Researcher: The target is a DUF1795 domain-containing protein from Actinomycetes.

Target sequence: MTTYSYPSDTFPTNPKITLDVPEGWEPLIVPATILAIGRTTEAGTFRPNVIVAISRYGAGYELQVAIDAVIAKFGSLEQAAQIGSDVSTINGREWAHIESSFVDSRVGTLVQAAHLAIVEHGEVVDLIQVTGTVTGSQAQDGLINEIREIQRSVVASVG

Starting binder: SKRSKFIKKIEGKKYAFIVYYNEKTKRYYVVIVNLDAENAGLIDSKFIRLTKEQAEEVKKILSQ

This is the structural model for those sequences.
Amino acid sequence: MTTYSYPSDTFPTNPKITLDVPEGWEPLIVPATILAIGRTTEAGTFRPNVIVAISRYGAGYELQVAIDAVIAKFGSLEQAAQIGSDVSTINGREWAHIESSFVDSRVGTLVQAAHLAIVEHGEVVDLIQVTGTVTGSQAQDGLINEIREIQRSVVASVG
Amino acid sequence: SKRSKFIKKIEGKKYAFIVYYNEKTKRYYVVIVNLDAENAGLIDSKFIRLTKEQAEEVKKILSQ
């Protein structure tokens, strides 16, 4: 008889996530996400938000796979236009950052910033997705810069 | 060098299939991206390591 456990050395808990939240943002409860925050806005307007999700994969998953998946998803959207893409080291961890605009049928023009890292620990590879969303006009008003600041503040740690 | 080598991408209306070969594991992998996922900003995908039999079928179909 063999006992397997969660958490365990082989199957660890999710990485711990912290991020810094500027004035005007508040927590949101979004099912199936690790955490979410939204910017306070007028009733009836699109609420800027940042959502953190973690997906667990097996051996072989790597950051480039996530980048390719984001590019494929964004490229499939109406009137998609890539704004930028890079990979940099932030707080000792490699993060990919991909921004795109596209037309959403319900809201109109959206700008999304996908901010991605992987964490290899135990026998798993965890993908951390920190995705920010604003409308095109909110991006022009500078709210995308608040999203980028939140994303740069993210620390993921294990142990 | 590189851990994964891009092999091919196939895009349909609802899904994209991206095929990789990983130099370290010597295995083929497929990521299946849900292009129709409700939350556009969060990737909804599956990452599948192919068996040797599946890899042979994929190589026959994709890398002609």

Modeller: All structures and binding effects here are a model's predictions, presumably reasonable but not measured.

Researcher: With binder leucine 35 to asparagine and phenylalanine 47 to leucine, is the candidate predicted to hold on as well as before?

Modeller: No, it is predicted to hold on far less well. Leu35 touched the target's Lys73 and Ser76, and Phe47 lay against its Tyr57, Gly60, Tyr61 and Val65. The candidate cannot be placed reliably, and either substitution could be responsible.

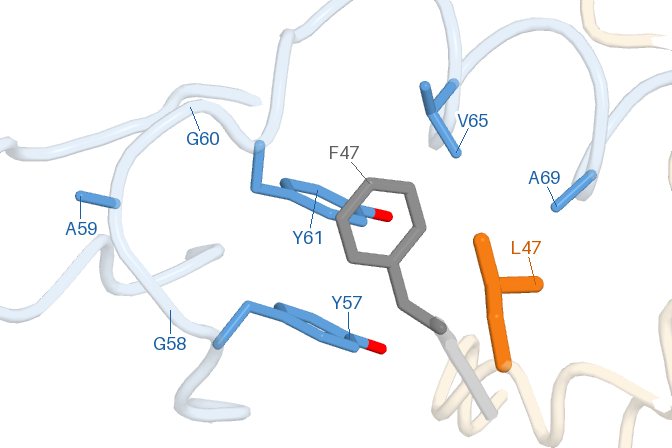
Binder phenylalanine 47 to leucine near target Tyr57, Tyr61 and Val65, with the old side chain gray, the new orange and target residues blue. Throughout, dashed lines are the polar contacts of just the one model drawn; the description keeps to bonds found in a majority of the models.

Researcher: What happens to predicted binding with leucine 35 to isoleucine and alanine 37 to threonine?

Modeller: It gets much weaker in the model. Both loop residues hydrogen-bonded to the target's Lys73 through their backbones. Branching next to the backbone might distort that loop, but the new arrangement is uncertain.

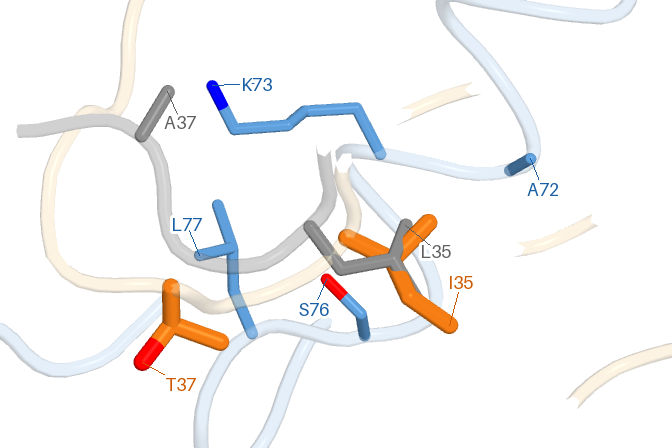
Binder leucine 35 to isoleucine and alanine 37 to threonine near target Lys73 and Ser76.

Researcher: Does leucine 35 to asparagine alone give better predicted affinity?

Modeller: No, far poorer predicted affinity, with no dependable placement. This substitution suffices for a large loss, perhaps because a polar amide cannot replace leucine's nonpolar surface against the target's helix at Ser76.

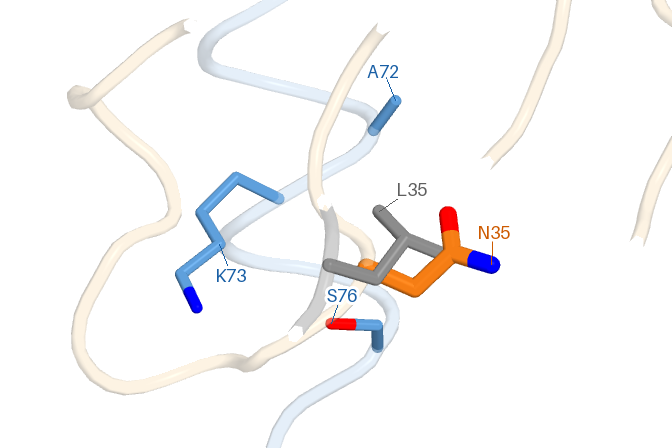
Binder leucine 35 to asparagine, laid onto the earlier design's pose, near target Ala72, Lys73 and Ser76.

Researcher: Do asparagine 34 to histidine and leucine 35 to phenylalanine bring stronger computed binding?

Modeller: No, computed binding weakens. Asn34 only grazed the target's Lys73, while Leu35 was bonded to it. The rings may fit poorly there, though the new contacts are unresolved.

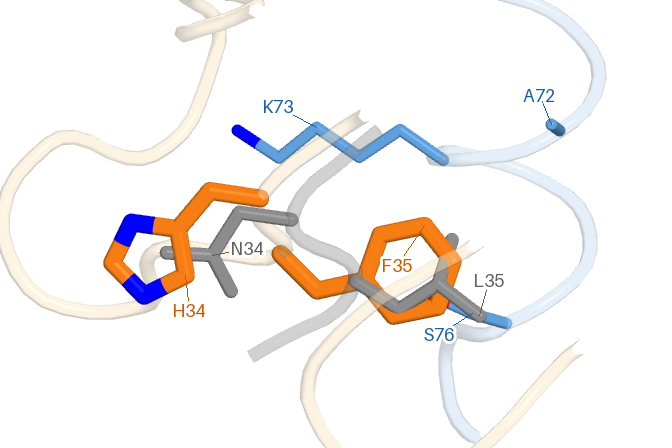
Binder asparagine 34 to histidine and leucine 35 to phenylalanine near target Lys73 and Ser76.

Researcher: With tyrosine 29 to tryptophan, is the binder expected to hold on as well?

Modeller: No, its expected hold is weaker, and its position becomes uncertain. Tyr29 merely brushed the target's Ala59 and Gly60, so the contacts hardly explain the loss.

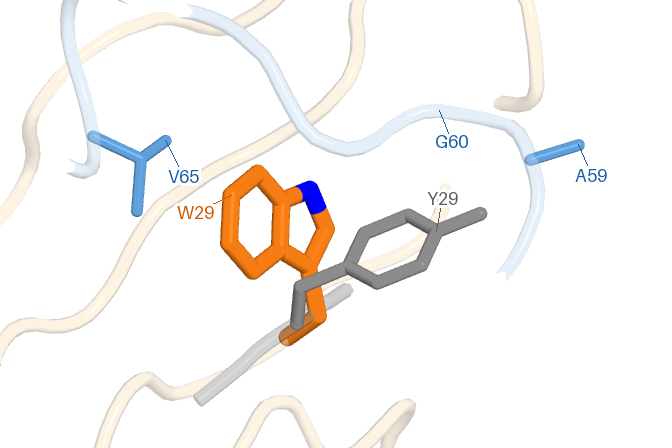
Binder tyrosine 29 to tryptophan near target Ala59, Gly60 and Val65.

Researcher: What happens in the model with valine 33 to tryptophan and alanine 37 to glutamate?

Modeller: Predicted binding drops sharply, and no trustworthy complex emerges. Val33 rested on the target's Ala69, where tryptophan may be too bulky. The change at Ala37, whose backbone bonded to the target's Lys73, could also contribute.

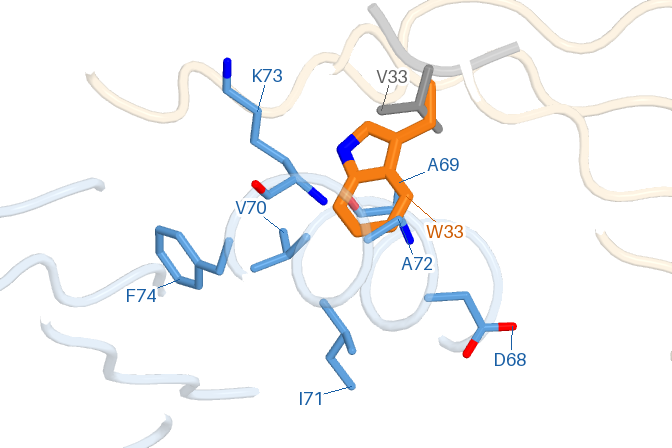
Binder valine 33 to tryptophan, laid onto the earlier design's pose, near target Asp68, Ala69 and Lys73.

Researcher: Does serine 45 to phenylalanine improve predicted affinity?

Modeller: No, predicted affinity is much poorer. Ser45 hydrogen-bonded to the target's Tyr57. Phenylalanine lacks the hydroxyl and may crowd the site, although the candidate's placement is too doubtful to confirm that.

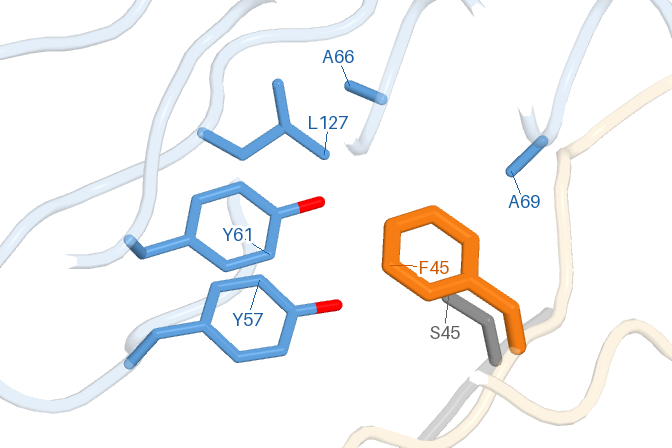
Binder serine 45 to phenylalanine near target Tyr57, Tyr61 and Leu127.

Researcher: Does valine 30 to leucine bring stronger modelled binding?

Modeller: Yes, much stronger modelled binding, and this becomes the working design. Neither residue keeps steady contact with the target, so the larger side chain may act by adjusting the binder's own packing. The binder's Arg3 gains a salt bridge to the target's Asp68, and Asn22 bonds to the backbone of the target's Gly60, while Ser4 lets go of the target's Glu62.

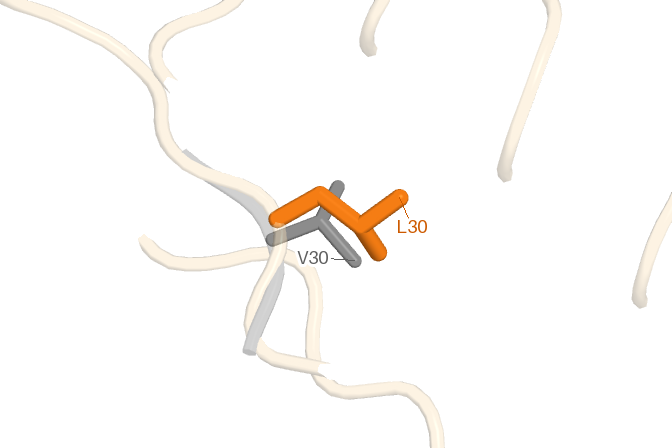
Binder valine 30 to leucine, with no target residue close enough to draw.

Researcher: With arginine 3 to leucine and phenylalanine 47 to tyrosine, is the predicted hold as good as the working design's?

Modeller: No, the predicted hold is far weaker, with no reliable docking. Leucine cannot form Arg3's salt bridge to the target's Asp68, and tyrosine adds a hydroxyl where Phe47 met the target's Val65 and Tyr57. Either might be costly.

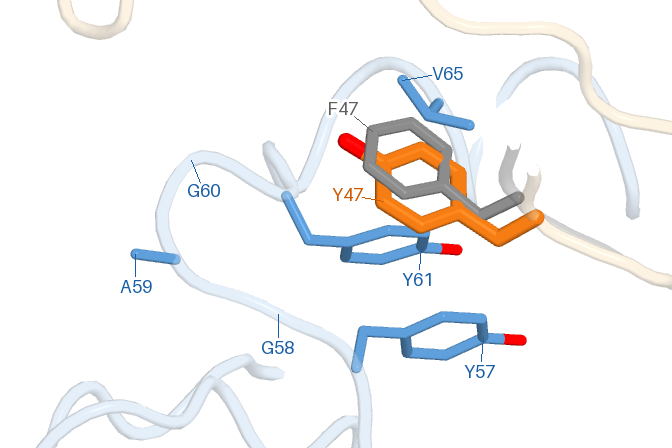
Binder phenylalanine 47 to tyrosine near target Tyr57, Tyr61 and Val65.

Researcher: What happens to computed binding with glutamate 57 to lysine?

Modeller: Computed binding is roughly unchanged, so the working design stays. This position on the binder's helix has no lasting target contact with either residue, which probably explains why reversing its charge matters little.

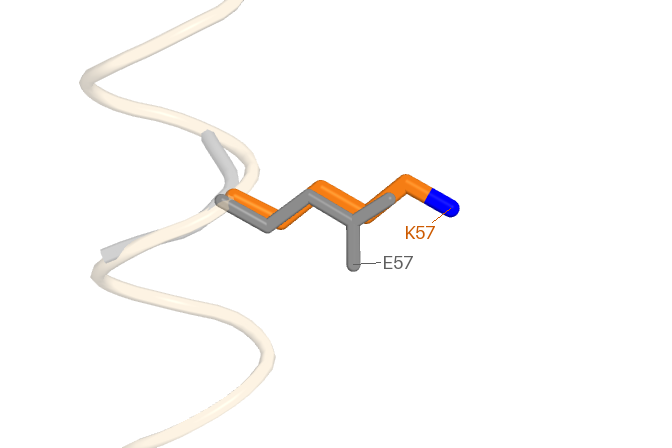
Binder glutamate 57 to lysine, with no target residue near enough to show.

Researcher: Do arginine 3 to glutamine and phenylalanine 47 to glutamate give better predicted affinity?

Modeller: No, far poorer predicted affinity. Gln3 reaches the target's Asp68 with a hydrogen bond in place of the salt bridge. Glu47 touches the target's Tyr57 but loses Gly60, Tyr61 and Val65, suggesting that a charge suits this largely nonpolar patch badly. The binder's Tyr29 also leaves the target's loop at Ala59.

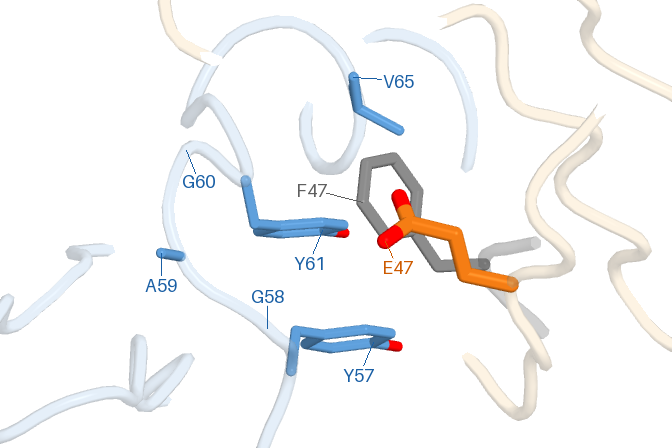
Binder phenylalanine 47 to glutamate near target Tyr57, Gly60, Tyr61 and Val65.

Researcher: Do asparagine 22 to threonine and phenylalanine 47 to glutamate strengthen computed binding?

Modeller: No, computed binding weakens. Thr22 trades Asn22's bond to the target's Gly60 backbone for simple contact there and a bond to the target's Glu62. Glu47 again keeps only the target's Tyr57. It is the common suspect in both candidates, though neither isolates it.

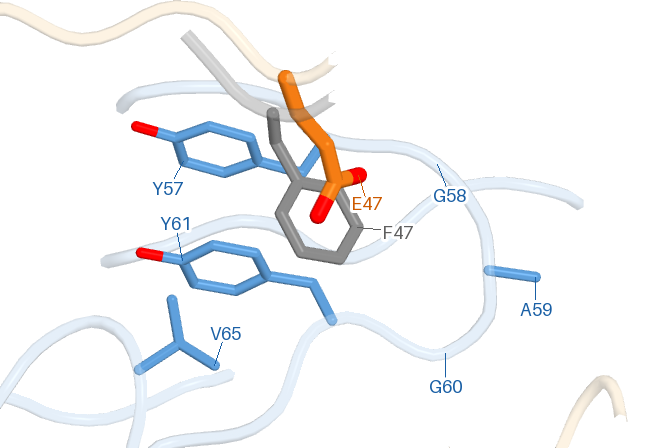
Binder phenylalanine 47 to glutamate beside the target's stretch from Tyr57 to Tyr61.

Researcher: With arginine 3 to glutamine and tyrosine 29 to leucine, is the binder expected to hold on as well?

Modeller: No, the expected hold is much weaker. Gln3 gives up the target's Asp68 and bonds through its own backbone to the target's Glu62. Leu29 loses Tyr29's bond to the target's Ala59 backbone and its contact with Gly60. The binder's Asn22 releases Gly60 too, so a looser grip on that loop may contribute.

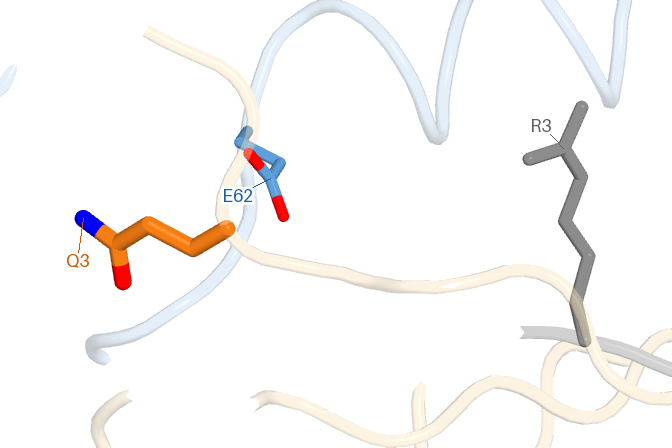
Binder arginine 3 to glutamine near target Glu62, with the old binder laid onto the new pose.

Researcher: What happens to predicted binding with arginine 3 to tyrosine and glutamate 11 to asparagine?

Modeller: Predicted binding improves, and both substitutions join Leu30 in the working design. Tyr3 hydrogen-bonds to the target's Glu62 and lies against its Gln64 and Val65. The binder's Lys5 takes over the salt bridge to the target's Asp68, and Lys2 forms one with Glu62, though the binder's Leu35 and Gly41 lose backbone bonds. Position 11 stays clear of the target, so Tyr3 is the likelier cause, but it is untested alone.

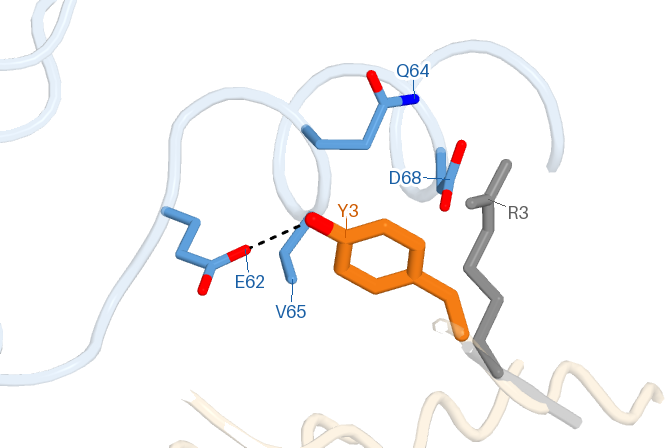
Binder arginine 3 to tyrosine near target Glu62, Gln64, Val65 and Asp68.

Researcher: Do tyrosine 3 to lysine and tyrosine 20 to phenylalanine give better modelled affinity?

Modeller: No, far poorer modelled affinity. Lys3 pairs with the target's Asp68 but abandons Glu62, Gln64 and Val65. Phe20 still touches the target's Glu62 and Val65 but has no hydroxyl for the Gly60 backbone. The binder's Lys2 also loses its salt bridge. The added charge apparently cannot offset these losses.

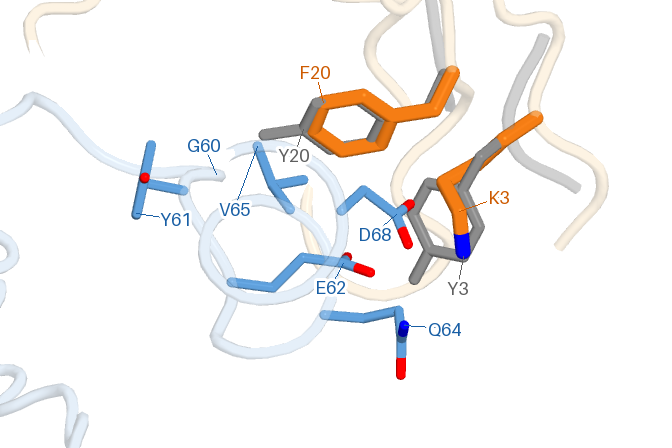
Binder tyrosine 3 to lysine and tyrosine 20 to phenylalanine near target Gly60, Glu62, Val65 and Asp68.

Researcher: Does tyrosine 29 to tryptophan bring stronger predicted binding than the current working design has?

Modeller: No, predicted binding weakens greatly. Trp29 still touches the target's Gly60 but loses the bond to the Ala59 backbone, and the binder's Lys2 and Tyr3 lose their bonds to the target's Glu62. Tyrosine's shape and hydroxyl seem to suit this loop, consistent with the earlier tryptophan and leucine candidates.

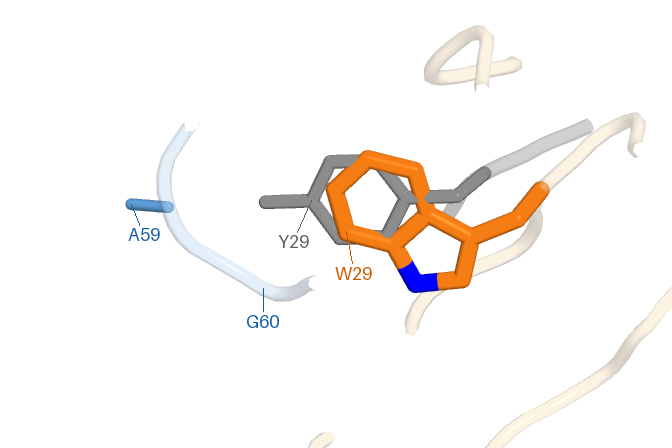
Binder tyrosine 29 to tryptophan near target Ala59 and Gly60.

Researcher: Which design comes out best overall?

Modeller: The one carrying valine 30 to leucine, arginine 3 to tyrosine and glutamate 11 to asparagine. Its interface is modelled confidently, and it is predicted to bind far better than the start.

Final binder: SKYSKFIKKINGKKYAFIVYYNEKTKRYYLVIVNLDAENAGLIDSKFIRLTKEQAEEVKKILSQ

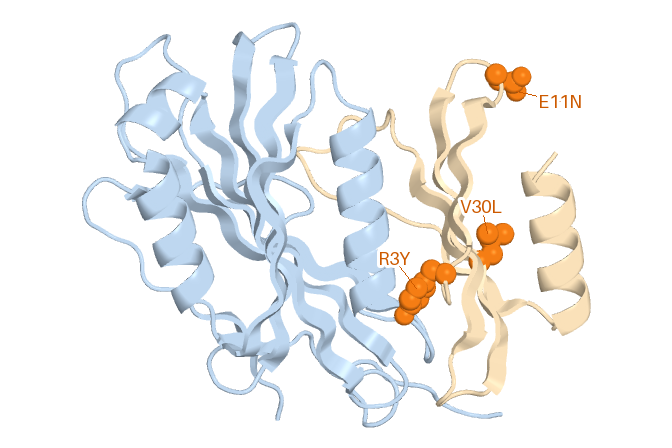
The whole final complex, with the target pale blue, the binder pale orange and side chains that differ from the start as orange spheres.

Researcher: What does this target want from a binder?

Modeller: The predictions favor hydrogen-bond donors facing the target's backbone at Ala59 and Gly60, supplied by the binder's Tyr20, Asn22 and Tyr29, with Phe47 covering the neighbouring aromatic patch. The target's acidic Glu62 and Asp68 are met by the binder's Lys2, Tyr3 and Lys5.

Along the target's helix, they favor modest nonpolar side chains: the binder's Val31, Val33, Leu35 and Ile43. The binder's Leu42 and Ile43 also reach the target's sheet around Gln129, and Leu30 seems to help from outside the interface.

They disfavor asparagine at binder position 35, phenylalanine at 45 and tryptophan at 29, each tested alone. Replacing Phe47, enlarging Val33 or removing Tyr20's hydroxyl also looks unfavorable, though that evidence comes only from paired substitutions.